An antibody Fv against mercuric reductase

A methionine sits near the start of a helix, between two closely spaced cysteines, on the face of mercuric reductase considered here. The target sequence, from Bacillota, may represent a single domain of the enzyme. All structures and outcomes below are computed predictions, and none comes from an experiment.

Target: MKVTLKIEGMACGMCEAHVCETIRKAVPDAKKVKASKRKGTATFVTDQSLSKDELAKAIEETGYTCTGMDVD

Starting Fv: VH: QVQLQESGPGLVKPSETLSLTCSISGVSISSGFWSWIRQSPGKGLEWIGYIHNGRNTYYNPSLKSRLTISVDTSKNQFSLKITSVTAADTAVYYCASLGLDPDKESVYWGQGTPVTVSS VL: EIVLTQSPATLSVSPGGRASLSCRASQSDVDKFSWYQQKPGQAPRLVIYGDFTLQTDISPRFSGSRSGTDFNLTISRMQSGDFAVYFCQQYYSIPLTFGQGTKLEIK

Predicted starting complex, target first:
Amino acid sequence: MKVTLKIEGMACGMCEAHVCETIRKAVPDAKKVKASKRKGTATFVTDQSLSKDELAKAIEETGYTCTGMDVD
Amino acid sequence: QVQLQESGPGLVKPSETLSLTCSISGVSISSGFWSWIRQSPGKGLEWIGYIHNGRNTYYNPSLKSRLTISVDTSKNQFSLKITSVTAADTAVYYCASLGLDPDKESVYWGQGTPVTVSS
Amino acid sequence: EIVLTQSPATLSVSPGGRASLSCRASQSDVDKFSWYQQKPGQAPRLVIYGDFTLQTDISPRFSGSRSGTDFNLTISRMQSGDFAVYFCQQYYSIPLTFGQGTKLEIK
């Protein structure tokens, strides 16, 4: 399934990498992990079930704001 | 003008703790990525770890069990401690910053401070 | 851990000539990549970030390129200030890693 997060506070390329690393740590089977400061989004693919609250908490604990999550 | 400066003892005995401080001027440590990096003839440039926004610390797994990076926001400083040092920890130590300007990639490095681990 | 392997270890170029330095990443999809220049007794200086973007105050004689896992730094019309050691660096994932360096020296 494809997951799209809406994220505020990514100001630079290092921020994009930081968000991607946080996702890979929180969702170990995550693939195609990408973050875009321009779009304010991060996307990945996973076969695991997700806790939306746990993932959002992980993102916010690293210093960004998660404002939404869509699962397709 | 952003400036970073390392300070600390240049000689440390084996098995003791290496301790360095980076003093920052021209910008607040409360935002950005603040890193320790070392350079030696044997291992080249090696990232030690960073602290993000004065809050979240991240360490190189190869050193993690011996590392502490901490911050003193009132002094606008961050520090490095490496416990149980050996000759392999002999290097020039740099502090550096990234991500200080949202419109461009700003990178600032200290001058570097040599540390020798020797009896 | 992403290993960056630079080649050659040393490259000799005449002033006014053209240098091409290579860095290979041990992993695909590395899209956070930089080049640093270092002169004796100095801290590294950022030259290129985000694969191809020149840092402010860096001459357009410097350019970066990528093919798959291979990254190249090209310096045209070599000037005396360009002879230094060059490091590639990835900031795609922790731990951040550097290549072992290429020394660019006068032929």

Heavy- and light-chain residues carry the prefixes H: and L:, and unprefixed residues belong to the target. Numbering runs sequentially along each chain and follows no antibody scheme. The methionine is Met14, and its helix continues through His18, Glu21 and Arg24, with Tyr64 in a nearby loop. Each variant is compared with the template, the best design up to that point.

The first variant changes H:phenylalanine 33 to tyrosine and L:tyrosine 91 to aspartate. H:Phe33, in CDR-H1, rests against Met14, Cys15 and His18, while L:Tyr91, in CDR-L3, covers Gly13 and Met14. The variant ranks far lower and yields no reliable model of the complex. A hydroxyl or a charge may be costly to bury beside the methionine, but the two effects cannot be separated.

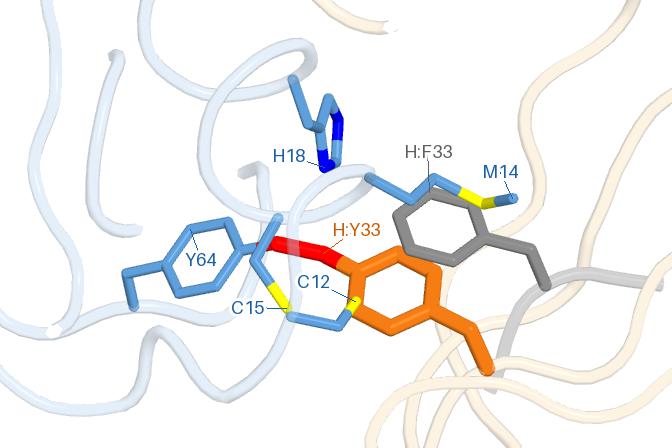
H:Phe33 to tyrosine near Met14, Cys15 and His18, with the old side chain gray, the new one orange and target residues blue. In every panel, a dashed line is a polar contact in that particular model; the discussion ignores those that don't recur across predictions.

In CDR-H2, H:histidine 52 is changed to tyrosine. The histidine lies against His18 and Tyr64 and hydrogen-bonds to the Thr62 backbone. Predicted affinity is essentially unchanged, and the template stays. Tyrosine keeps both ring contacts without the hydrogen bond, suggesting that either aromatic ring can fill this space.

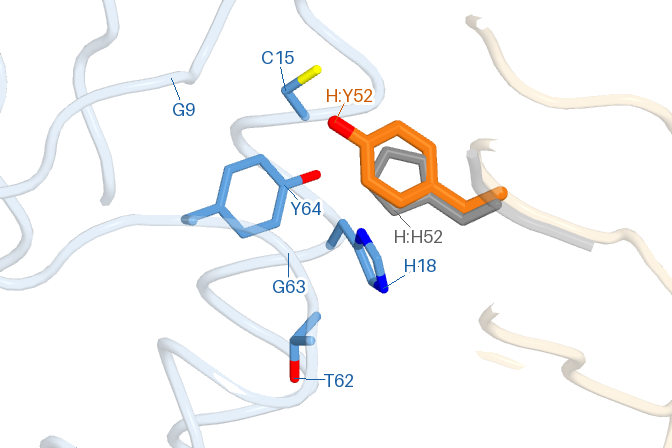
H:His52 to tyrosine near His18, Thr62 and Tyr64.

The substitution of L:leucine 96 to valine shortens a CDR-L3 side chain that only grazes Met14. It is computed to be strongly unfavorable, and no dependable binding geometry emerges. So light a contact hardly explains the result, although leucine may support the neighboring loops.

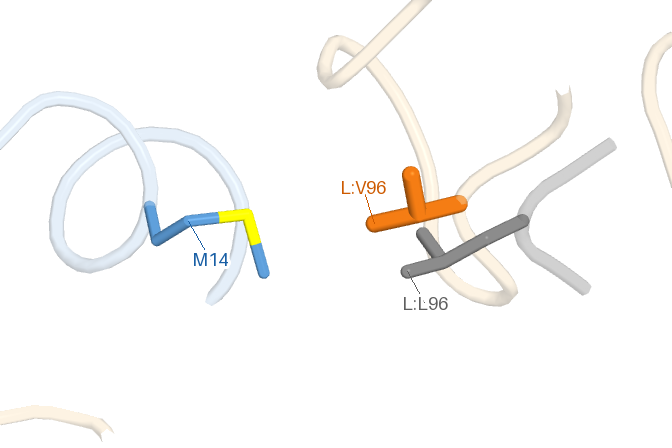
L:Leu96 to valine near Met14.

Changing H:phenylalanine 33 to histidine alters the ring that meets Met14, Cys15 and His18. Predicted affinity decreases sharply, and the complex cannot be modelled with confidence. A smaller, more polar ring is probably a poor partner for these sulfur-containing side chains.

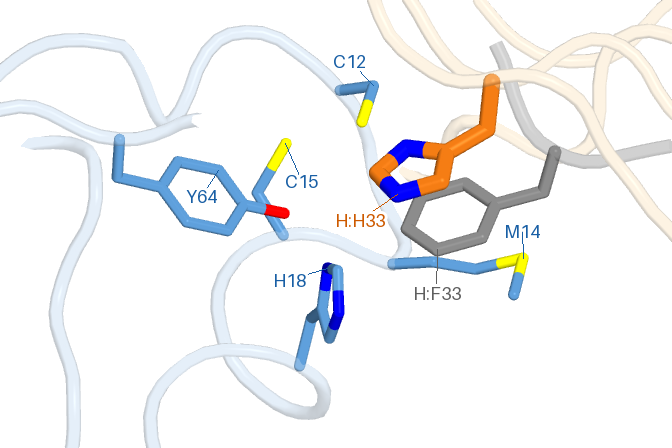
H:Phe33 to histidine near Met14, Cys15 and His18.

Another variant combines H:leucine 100 to isoleucine, in CDR-H3, with L:threonine 53 to isoleucine, in CDR-L2. Neither original residue touches the target consistently. The pair ranks level with the template and is not retained. Both isoleucines likewise make no lasting contact. Elsewhere, H:His52 gains a hydrogen bond to Tyr64, while packing is lost between H:Leu98 and Met14 and between L:Lys32 and Glu16.

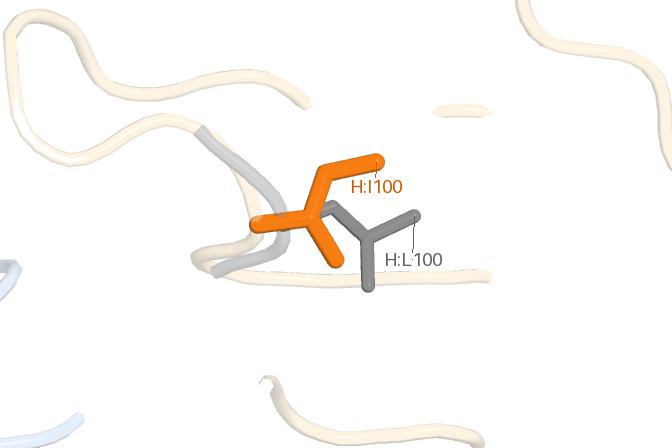
H:Leu100 to isoleucine, with no target residue close enough to draw.

The substitution of H:arginine 55 to lysine keeps the charge of a CDR-H2 residue that hydrogen-bonds to the Glu61 backbone. Predicted binding hardly moves, so arginine stays. Lysine finds no stable contact, which implies that this hydrogen bond contributes little.

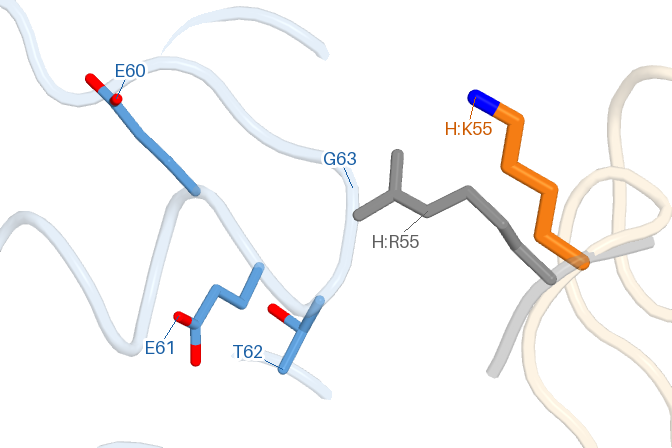
H:Arg55 to lysine near Glu61 and Thr62.

H:histidine 52 to tyrosine is next paired with L:lysine 32 to phenylalanine. The histidine contacts His18, Tyr64 and the Thr62 backbone, while the lysine, in CDR-L1, lies against Gly13 and Glu16 and forms a salt bridge with the latter. The pair is predicted to boost binding and becomes the template. L:Phe32 spreads across Glu16, Ala17 and Cys20, and H:Tyr52 keeps the ring contacts and hydrogen-bonds to Tyr64. L:Tyr91 also reaches Ala17, and the L:Ile94 backbone bonds to Glu21. Since H:Tyr52 alone was neutral, the gain probably comes from phenylalanine, perhaps in concert with it. Covering the helix seems worth more than an exposed salt bridge.

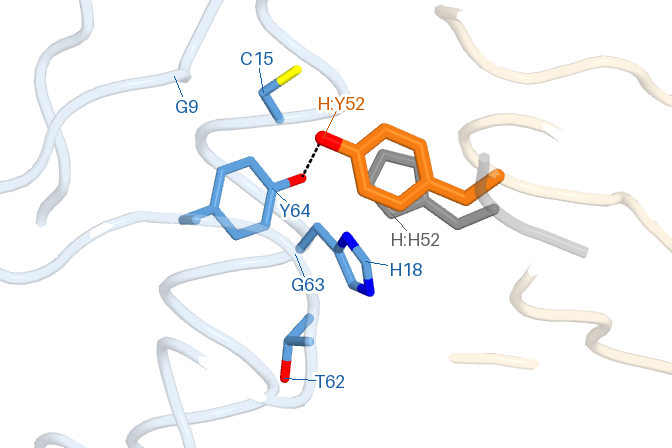
H:His52 to tyrosine, one of the paired substitutions, near His18, Thr62 and Tyr64.

The next variant changes L:phenylalanine 32 to asparagine and L:tyrosine 92 to phenylalanine. The former covers Glu16, Ala17 and Cys20, and the latter, in CDR-L3, leans on Arg24 and bonds to it through the backbone. This variant ranks far below the template, with no trustworthy model of the complex. Losing the nonpolar cover on the helix is a plausible cause, though the missing hydroxyl may also matter.

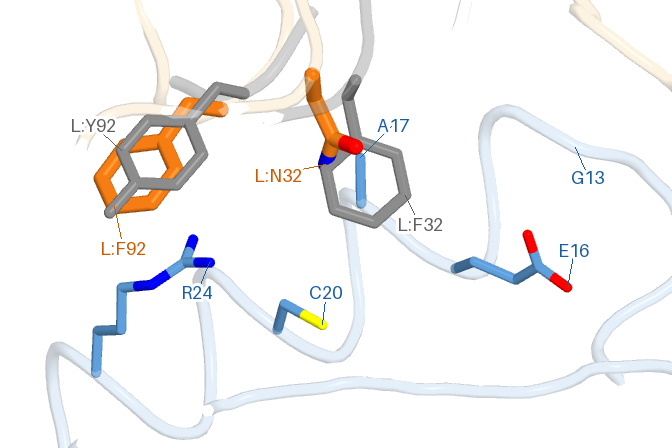
L:Phe32 to asparagine and L:Tyr92 to phenylalanine near Glu16, Ala17, Cys20 and Arg24.

In CDR-L3, L:isoleucine 94 is changed to threonine, at a position whose backbone hydrogen-bonds to Glu21. Predicted affinity increases, and the substitution is carried forward. Threonine keeps that bond, packs against Glu21 and adds a side-chain hydrogen bond to it. Its hydroxyl likely suits the carboxylate better than hydrocarbon does.

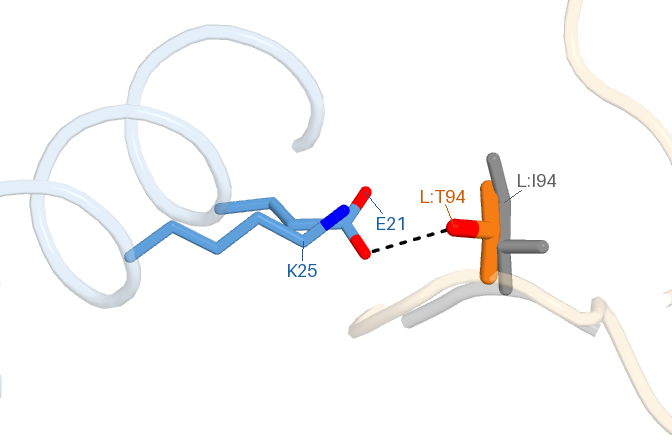
L:Ile94 to threonine near Glu21 and Lys25.

H:tyrosine 50 to histidine is then combined with L:tyrosine 92 to glutamine. The first tyrosine, in CDR-H2, packs against Met14, and the second against Arg24. Together the substitutions are computed to be unfavorable. L:Gln92 preserves the packing and backbone bond to Arg24, but H:His50 only brushes Met14, and H:Glu105 loses contact with Cys12. Looser enclosure of the methionine may be responsible, though neither change is isolated.

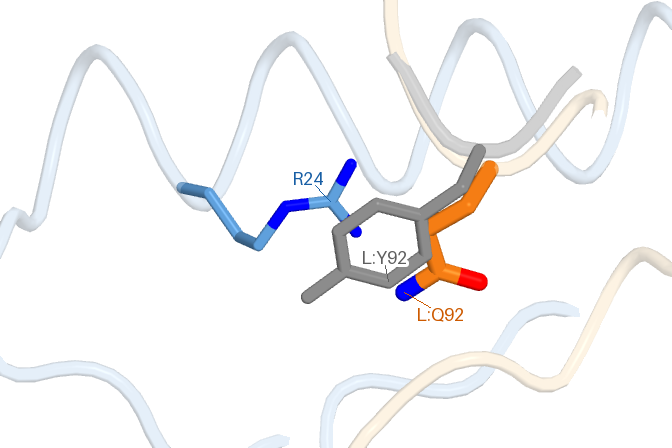
L:Tyr92 to glutamine near Arg24.

The substitution of H:tryptophan 34 to glutamine affects a CDR-H1 residue with no persistent target contact. The variant ranks higher and becomes the template. Glutamine makes no steady contact either, but H:Phe33 and H:Leu98 now reach Cys12 and H:Lys104 meets Ala11, while H:Tyr50 and L:Leu96 no longer pack against Met14. The effect appears indirect, perhaps a resettling of the heavy-chain loops toward the cysteine.

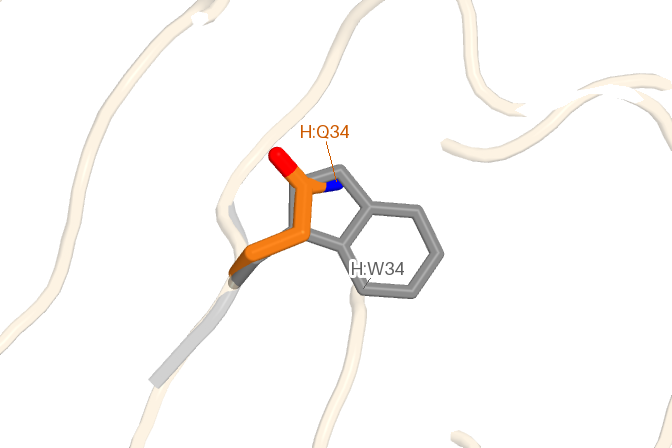
H:Trp34 to glutamine, with no target residue close enough to draw.

Changing H:tyrosine 52 to glutamine removes a ring that now lies against His18, Gly63 and Tyr64. This is predicted to diminish binding. Glutamine still touches His18 and hydrogen-bonds to Tyr64 and the Thr62 backbone, and further bonds link H:Asn56 to that backbone and L:Tyr92 to Arg24. However, packing on Gly63 and Tyr64 disappears, as does the H:Lys104 contact with Ala11. The added bonds apparently cannot replace an aromatic surface.

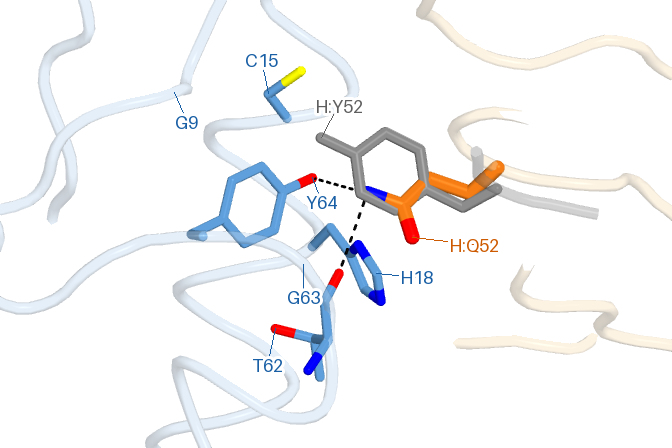
H:Tyr52 to glutamine near His18, Thr62, Gly63 and Tyr64.

A reversion, L:threonine 94 to isoleucine, replaces the residue that engages Glu21 through both backbone and side chain. It ranks lower, so threonine remains. Isoleucine retains the packing and the backbone bond, which points to the hydroxyl as the source of threonine's advantage.

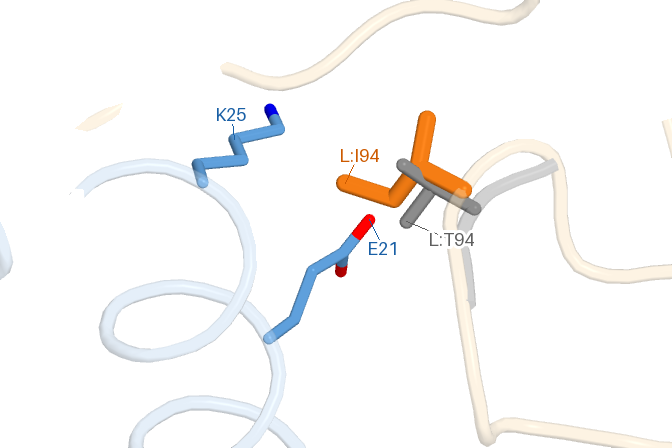
L:Thr94 to isoleucine near Glu21 and Lys25.

The substitution of H:phenylalanine 33 to serine shrinks the residue now spanning Cys12, Met14, Cys15 and His18. Predicted affinity decreases steeply. Serine scarcely reaches Met14, and although H:Tyr52 picks up Cys15, H:Lys104 loses Ala11. Taken with the histidine variant, this suggests a need for both bulk and nonpolar character.

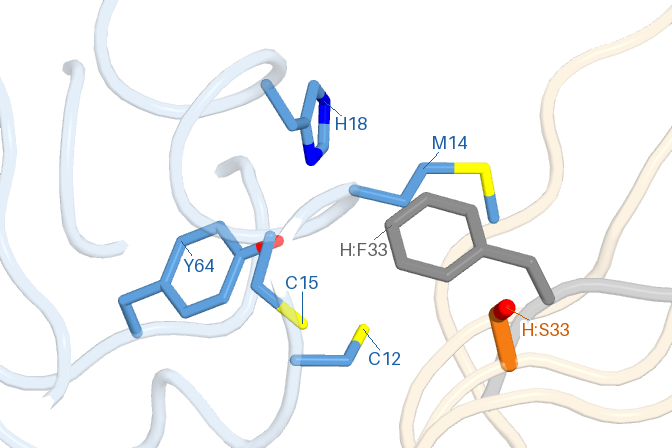
H:Phe33 to serine near Cys12, Met14, Cys15 and His18.

Changing H:tyrosine 50 to leucine alters a residue that by now only skims Met14 and His18. The change is computed to be unfavorable. Leucine keeps a faint contact with Met14, and H:Leu100 gains one with Cys12, but H:Phe33 loses Cys12, H:Tyr52 loses Gly63 and H:Lys104 loses Ala11. The tyrosine may serve to position its neighbors, which would also fit the variant carrying histidine here.

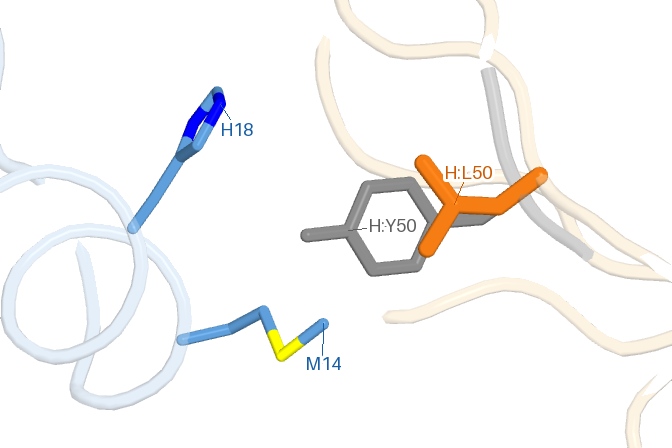
H:Tyr50 to leucine near Met14 and His18.

The best design overall carries H:Gln34, H:Tyr52, L:Phe32 and L:Thr94. It ranks far higher than the starting Fv, and its interface is predicted with confidence.

Final Fv: VH: QVQLQESGPGLVKPSETLSLTCSISGVSISSGFQSWIRQSPGKGLEWIGYIYNGRNTYYNPSLKSRLTISVDTSKNQFSLKITSVTAADTAVYYCASLGLDPDKESVYWGQGTPVTVSS VL: EIVLTQSPATLSVSPGGRASLSCRASQSDVDFFSWYQQKPGQAPRLVIYGDFTLQTDISPRFSGSRSGTDFNLTISRMQSGDFAVYFCQQYYSTPLTFGQGTKLEIK

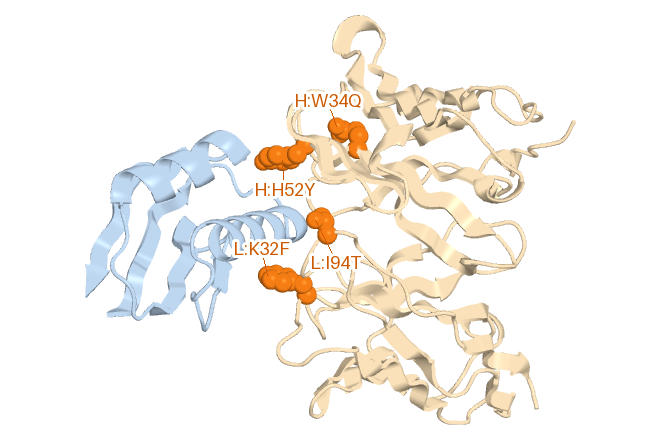
The final complex, with the target pale blue, the binder pale orange and the side chains that differ from the start as orange spheres.

The predictions favor a largely aromatic cover over Met14 and its helix. Phenylalanine at H:33 spans Cys12, Met14, Cys15 and His18, with H:Leu98 and L:Tyr91 also meeting the methionine. A ring at H:52 suits His18 and Tyr64, H:Tyr58 adds packing and a hydrogen bond to His18, and phenylalanine at L:32 covers Glu16, Ala17 and Cys20. Polar contacts complete the modelled interface: the L:Thr94 hydroxyl with Glu21, the L:Tyr92 backbone with Arg24, H:Asn56 with the Glu61 backbone, and H:Glu105 in a salt bridge with Lys37. Among residues with little direct contact, the predictions prefer glutamine at H:34, tyrosine at H:50 and leucine at L:96. They disfavor small or polar side chains at H:33, a shorter one at L:96, isoleucine facing Glu21, and trading the ring at H:52 for hydrogen bonds.